# Side-chain replacements in a minibinder against a Bacillaceae DNA repair methyltransferase

The target is methylated-DNA--[protein]-cysteine S-methyltransferase from Bacillaceae, or possibly one domain of it: MTYYYTYYHHPLAGDLYLLANEEQLVSISFGEDDFKKRRKKLNVTINKEHLVFTKIIPLLSAYLNGEVVDFPVVCILNGTEFQRLVWEEISKIPRGETRTYSEIAAAIKRPLAVRAVGQASRANPFPFIIPCHRVVGKNGTLTGYAGSRIHIKELLLKGEQIGQRAFQ

The starting minibinder has 88 residues: QLVGPAEATDEDGKRVTLTELRLRRLKNAETDDTYFASFSSDDPDSPIKGGLGEAVRTDDPNTFDVDAIYLDKDRKLRESKLRIRLLQ

Co-folded model of the target and the binder:
């Protein structure tokens, strides 16, 4: 099976790598190193004109520039049953709101699995679309791989809070 | 929407060139002079990589006071008041 990729640069997010099959988005990766891990053992070909990419890139750009954006893109959600439960619950978090890892754990009826929820959140294959940046630690603290993603999460949350007051 | 290159001045008076400033009016603002600002620089040595904030137009129609949060050249998050002038 052939997969397609492209990359898209934004000053806030850096280099984003997009991976798709024939019709569906497969992943969004932060930087080439993360992309190489996701493409492992896949036959990939660059295709900047793939219909999924031409649809999503303008939406990513608008979103990262602070606009209110929906992502009407078909995504393959490959993961364990636990991961999919976590990602589905995260997808329900409205723009401008947050939930704690404990609240996600309780919502999927796994209240003792808070650490595992955090691991599933970090494994999210579709940042921005599945809004893992809206999941925070107790007292609103940001957790995860601090150096590479925590500052982007903080910017996204601030932009969403300001943008709640934005017009249509 | 206003879009173009810009120059930011920080609280210490330091000038920073921005490749792009985007301004969109805020609907529920107290005045018509309040905007959502997003901004960036393509210069790898810029002290401001990119950021955003709430902006208020000054007496100069091309200059805005921005309560900004931005990434510096080391990609660390900073909060600062910036005065940003949209260039023609």
């Amino acid at each position: 099976m052939t997969y397609y990729y492209t990359y898209y640069h934004h000053p806030l997010a850096g280099d984003l790598y997009l991976l798709a099959n024939e019709e569906q988005l497969v992943s969004i990766s932060f930087g080439e190193d993360d992309f190489k891990k996701r493409r492992k053992k896949l036959n990939v070909t660059i295709n900047k004109e793939h219909l999924v990419f031409t649809k999503i890139i303008p939406l990513l750009s608008a979103y990262l520039n602070g606009e209110v954006v929906d992502f009407p893109v078909v995504c393959i959600l490959n993961g364990t049953e636990f991961q999919r439960l976590v990602w589905e619950e995260i997808s329900k978090i409205p723009r401008g709101e947050t939930r704690t890892y404990s609240e996600i754990a309780a919502a999927i009826k796994r209240p003792l699995a808070v650490r595992a929820v955090g691991q599933a959140s970090r494994a999210n294959p579709f940042p921005f679309i599945i809004p893992c940046h809206r999941v925070v630690g107790k007292n609103g603290t940001l957790t995860g791989y601090a150096g590479s993603r925590i500052h982007i999460k903080e910017l996204l949350l601030k932009g969403e809070q300001i943008g709640q007051r934005a017009f249509q | 929407q206003l879009v173009g290159p810009a120059e930011a001045t920080d609280e210490d008076g330091k000038r920073v060139t921005l490749t792009e400033l985007r301004l969109r009016r805020l609907k529920n603002a107290e005045t018509d002079d309040t905007y959502f600002a997003s901004f960036s620089s393509d210069d790898p040595d810029s002290p401001i990589k990119g950021g955003l904030g709430e902006a208020v137009r000054t007496d100069d129609p091309n200059t805005f006071d921005v309560d900004a949060i931005y990434l510096d050249k080391d990609r660390k998050l900073r909060e600062s008041k910036l005065r940003i002038r949209l260039l023609q």

The binder lays a sheet of strands across the target helix that includes H151, L155, K158 and R165. It also reaches two neighboring target patches, N65 to E67 and the loop at P11 and L12. All structures and binding outcomes here are predicted by computation, not measured at the bench. Each mutant is made from the template, the best design so far, and compared with it.

## The rim near the end of the target helix

Binder R24, on the third strand, hydrogen-bonds to the backbone of target G66 and rests against E67. With R24K, the mutant scores level with the template. The lysine lies against target F167 instead, which suggests that the arginine's hydrogen bond is replaceable.

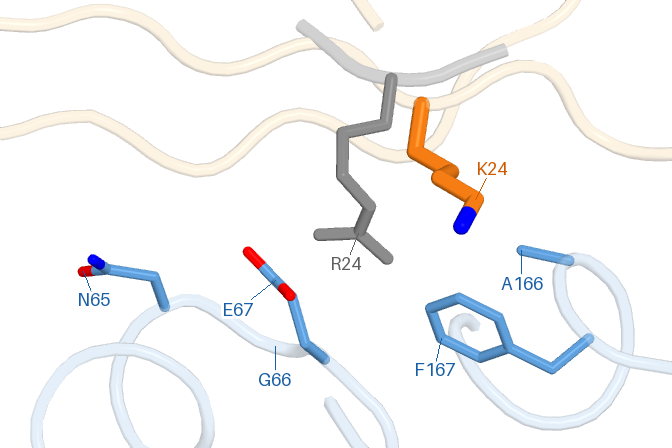
R24K beside target G66, E67 and F167, with the old side chain in gray, the new one in orange and target residues in blue. The close-ups each come from a single predicted structure, whose polar contacts are dashed; the text counts only contacts that most of the models share.

L26A shortens a binder loop residue that touches target R165 and A166. The score is essentially unchanged. Alanine retains A166, while binder E79 gains a salt bridge to target K158 and binder F36 and L52 lose some helix contact. The leucine's bulk appears dispensable.

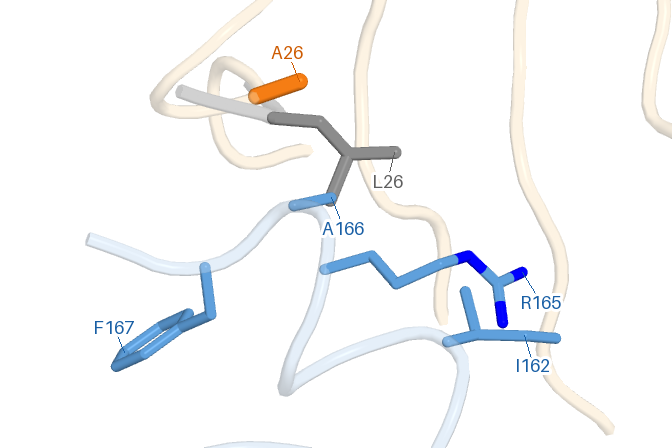
L26A with target I162, R165, A166 and F167.

In the same binder loop, N28W replaces an asparagine that only grazes target R165. This mutant scores about the same as the template. Tryptophan meets target A166, but binder L26 loses that contact, so the ring may simply take over a neighbor's job.

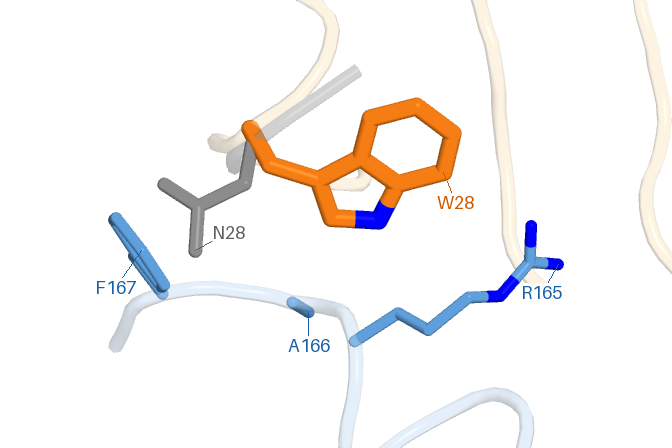
N28W near target R165, A166 and F167.

## Hydrogen bonds to the target backbone

Binder R75, on the seventh strand, hydrogen-bonds to the backbone of target P11 and L12. R75T scores neither above nor below the template. Threonine gives up those bonds and touches target H151, and binder E79 pairs with target K158. These gains may offset the loss.

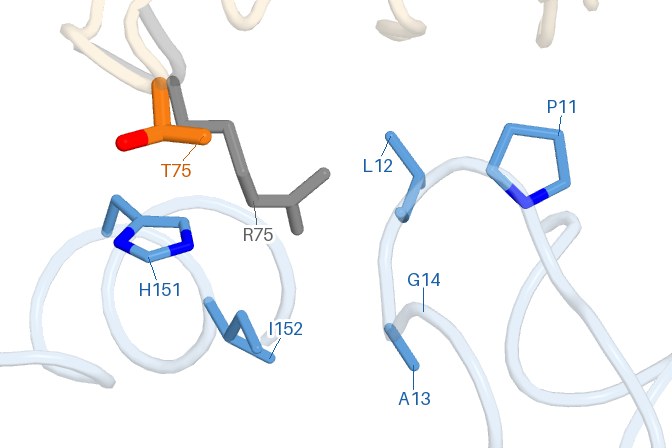
R75T with target P11, L12, H151 and I152.

S38D alters a fourth-strand serine that sits against target N65 and hydrogen-bonds to its backbone. The mutant scores below the template. Aspartate hardly reaches N65, and binder R24 trades its bond to target G66 for a salt bridge with E67. A likely reason is that serine can donate a hydrogen bond to a backbone carbonyl, which a charged aspartate cannot.

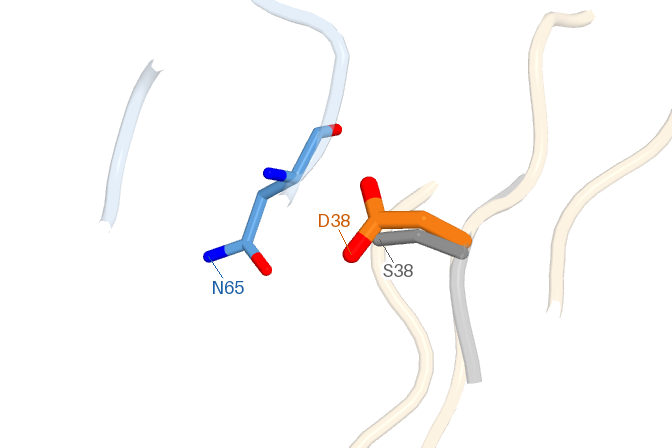
S38D next to target N65.

## The face of the target helix

On the sixth strand, L71F enlarges a leucine that contacts target L12 and L155. It scores on a par with the template. Phenylalanine keeps L155 and exchanges L12 for H151 and I152, so there seems to be room for a larger nonpolar group, though no reward for it.

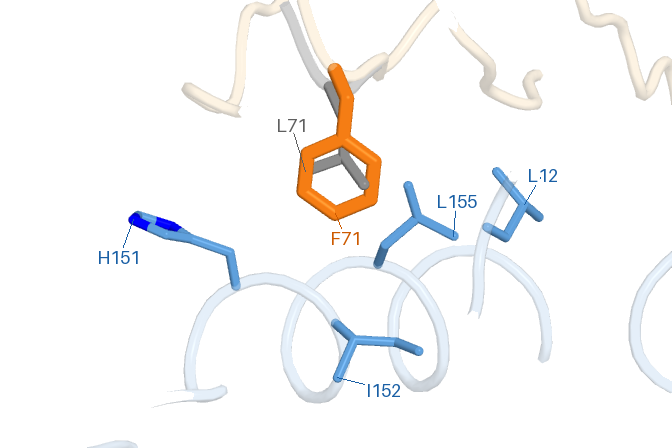
L71F among target L12, H151, I152 and L155.

Binder L77 lies across target H151, E154 and L155, and L77I moves its branch point closer to the backbone. The score holds steady. Isoleucine touches the same residues, although binder L52 loses contact with target L155. Either shape apparently covers this stretch adequately.

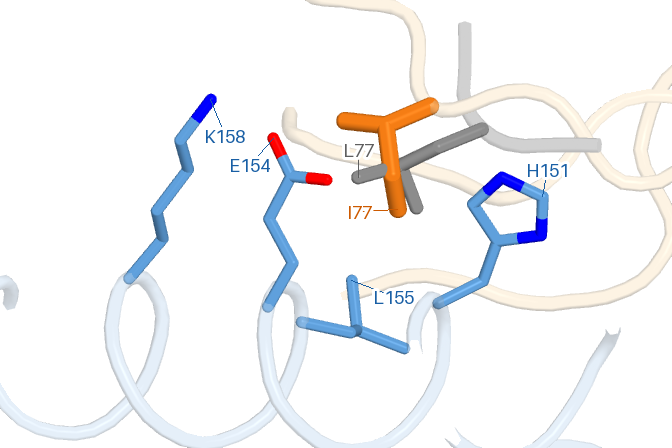
L77I with target H151, E154, L155 and K158.

L52D replaces a fifth-strand leucine that rests on target L155, K158 and G159. The mutant scores far below the template. No reliable bound arrangement is predicted, so there are no new contacts to read. Plausibly, burying a carboxylate against leucine and glycine strips away its water while also removing nonpolar contact. The starting design remains the template.

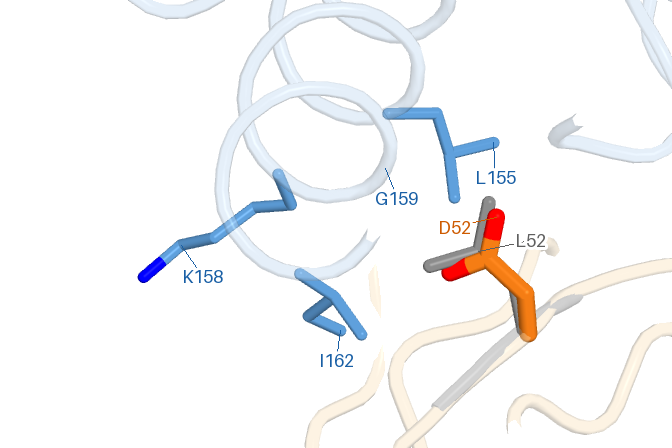
L52D, overlaid on the template's pose, with target L155, K158, G159 and I162.

## Around the target's P11 and L12 loop

Binder D42 sits in a loop and has no steady contact with the target. The replacement D42Y scores far above the template and is carried forward. Tyrosine lies against target H9 and P11, and the gain probably reflects how well a flat aromatic ring fits histidine and proline rings. Other shifts may contribute: binder R22 forms a salt bridge with target E67, binder R24 reaches target A166, and binder R25 makes a backbone hydrogen bond with target F167.

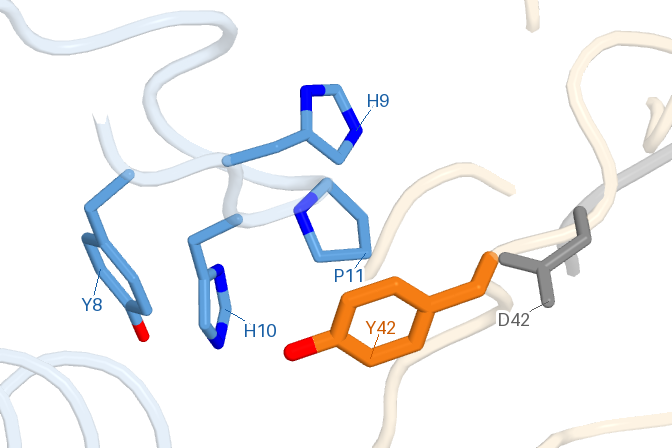
D42Y beside target Y8, H9, H10 and P11.

In this new template, binder L71 touches target L12, H151 and L155. L71N substitutes an amide of similar size, and the score falls far below the template's. Asparagine keeps only H151, and the contacts just gained by binder R22, R24 and R25 disappear. Since phenylalanine is tolerated here, the likely problem is a polar group between the target's leucines.

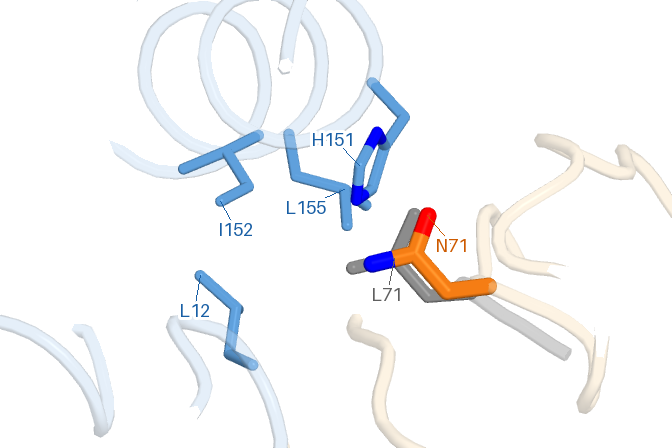
L71N with target L12, H151, I152 and L155.

## The patch at target N65 and E67

R22E reverses the charge of the third-strand arginine that now pairs with target E67. This mutant scores below the template. The salt bridge gives way to neighboring negative charges, and their repulsion probably accounts for the drop.

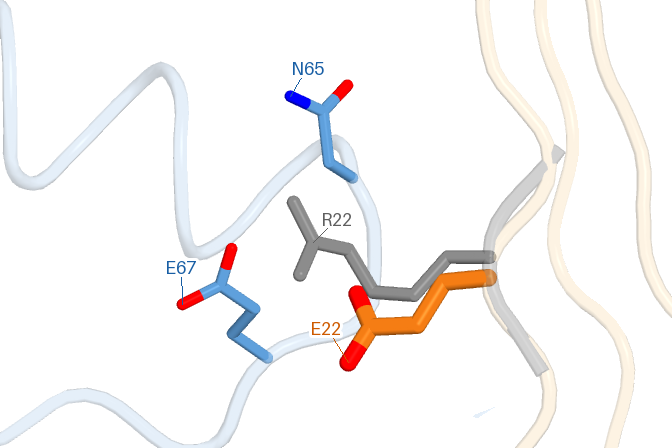
R22E near target N65 and E67.

R22Y replaces the same partner of target E67 with an uncharged ring. Mutant and template score about equally. Tyrosine rests against target N65 and hydrogen-bonds to it, while binder R24 comes near the like-charged target R95. The salt bridge thus seems optional when another contact takes its place. The template keeps R22.

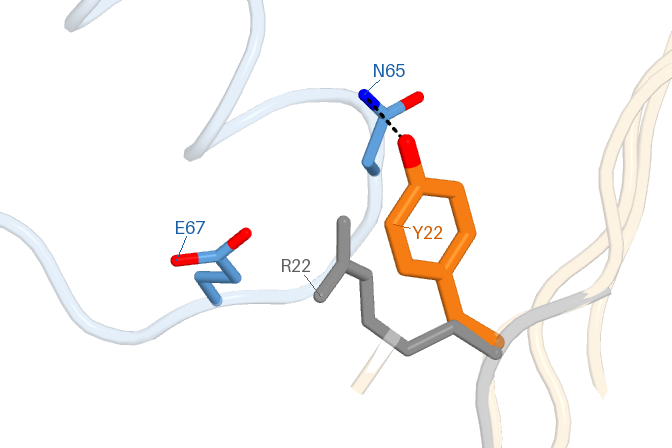
R22Y with target N65 and E67.

## Between the target helices

L52Y puts an aromatic side chain where leucine contacts target L155, K158 and G159. The mutant scores above the template and takes its place, now carrying both D42Y and L52Y. Tyrosine keeps target L155 and G159, leaves K158, reaches L12 and hydrogen-bonds to the backbone of L64. Its ring likely preserves the nonpolar cover that aspartate cannot supply, while its hydroxyl finds a partner across the site. Elsewhere, binder K76 and the backbone of L77 engage target H151, and binder R25 lets go of target F167.

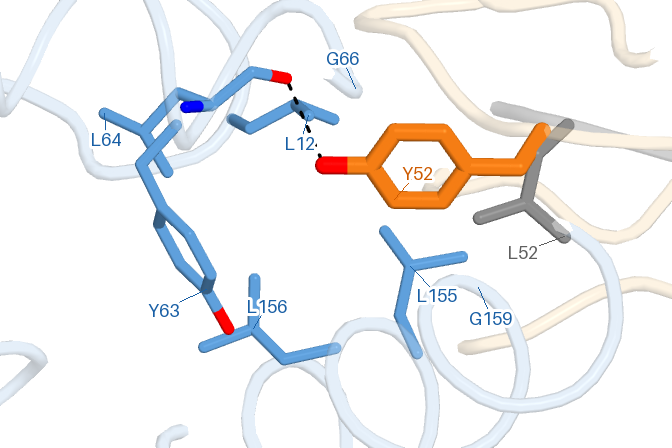
L52Y among target L12, L64, L155 and G159.

## Along the target helix

L71V trims the binder leucine that contacts target L12, H151 and L155. The result scores level with the template. Valine only brushes those residues; binder K76 loses target H151, the L77 backbone bond to it goes, and binder R25 regains target F167. Taken with the phenylalanine and asparagine mutants, this suggests that nonpolar character matters more at position 71 than a close fit.

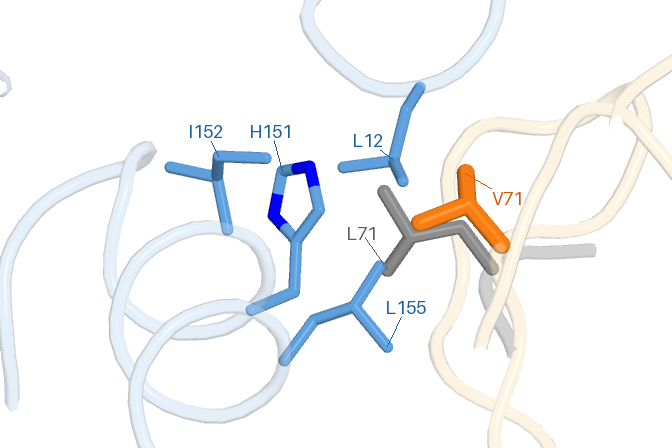
L71V beside target L12, H151, I152 and L155.

N28D adds a negative charge to the binder loop residue that lightly touches target R165. The score shows no clear change. Aspartate forms a salt bridge with R165, but this may add little because the rim is probably wet and binder E54 already pairs with that arginine.

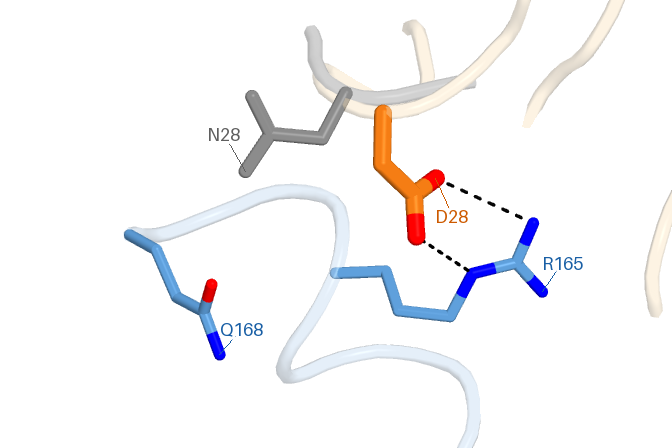
N28D with target R165 and Q168.

L77K replaces the leucine lying over target H151, E154 and L155, whose backbone also bonds to H151. It scores about even with the template and is not kept. Lysine preserves these contacts, presumably helped by its long hydrocarbon stem, and adds a salt bridge to E154. Binder E79 meanwhile loses its bridge to target K158, so the changes may cancel.

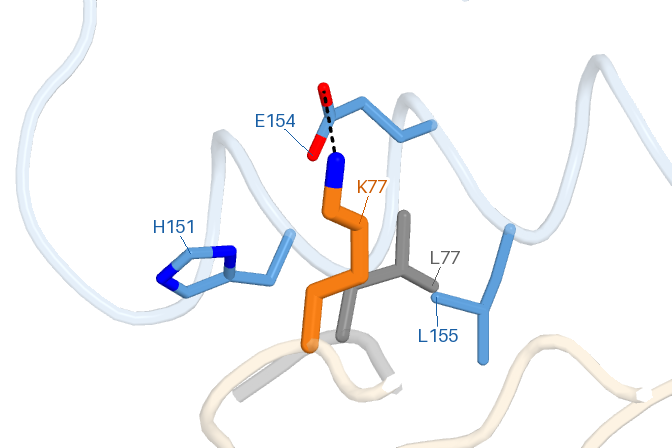
L77K against target H151, E154 and L155.

## The whole interface

The best design carries D42Y and L52Y and scores far above the starting binder: QLVGPAEATDEDGKRVTLTELRLRRLKNAETDDTYFASFSSYDPDSPIKGGYGEAVRTDDPNTFDVDAIYLDKDRKLRESKLRIRLLQ

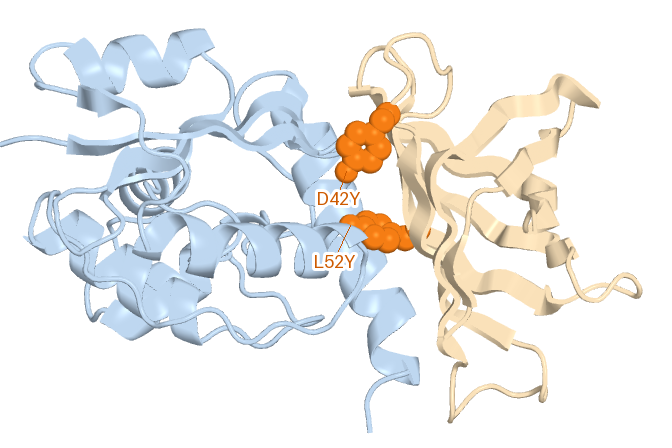
The final complex, with the target in pale blue, the binder in pale orange and side chains that differ from the start as orange spheres.

The predictions favor a nonpolar center over target L12, L155 and G159. At binder position 52 they prefer tyrosine, which covers this surface and also bonds to the backbone of target L64. At position 71 they accept leucine, phenylalanine or valine. The largest predicted gain comes from tyrosine at position 42, which extends the interface along target H9 and P11.

Around that center, the models favor serine over aspartate at binder position 38, facing the backbone of target N65, and arginine or tyrosine at position 22. Position 77 accepts leucine, isoleucine or lysine, all of which can lay hydrocarbon against the helix. Binder F36, S40, E54 and I69 also contact the target, but their preferences are untested. The replacements tried at binder positions 24, 26, 28 and 75 change little, even when they add bulk or a salt bridge.

The predictions argue against aspartate at binder positions 52 and 38, a polar amide at 71, and a negative charge at 22 beside target E67.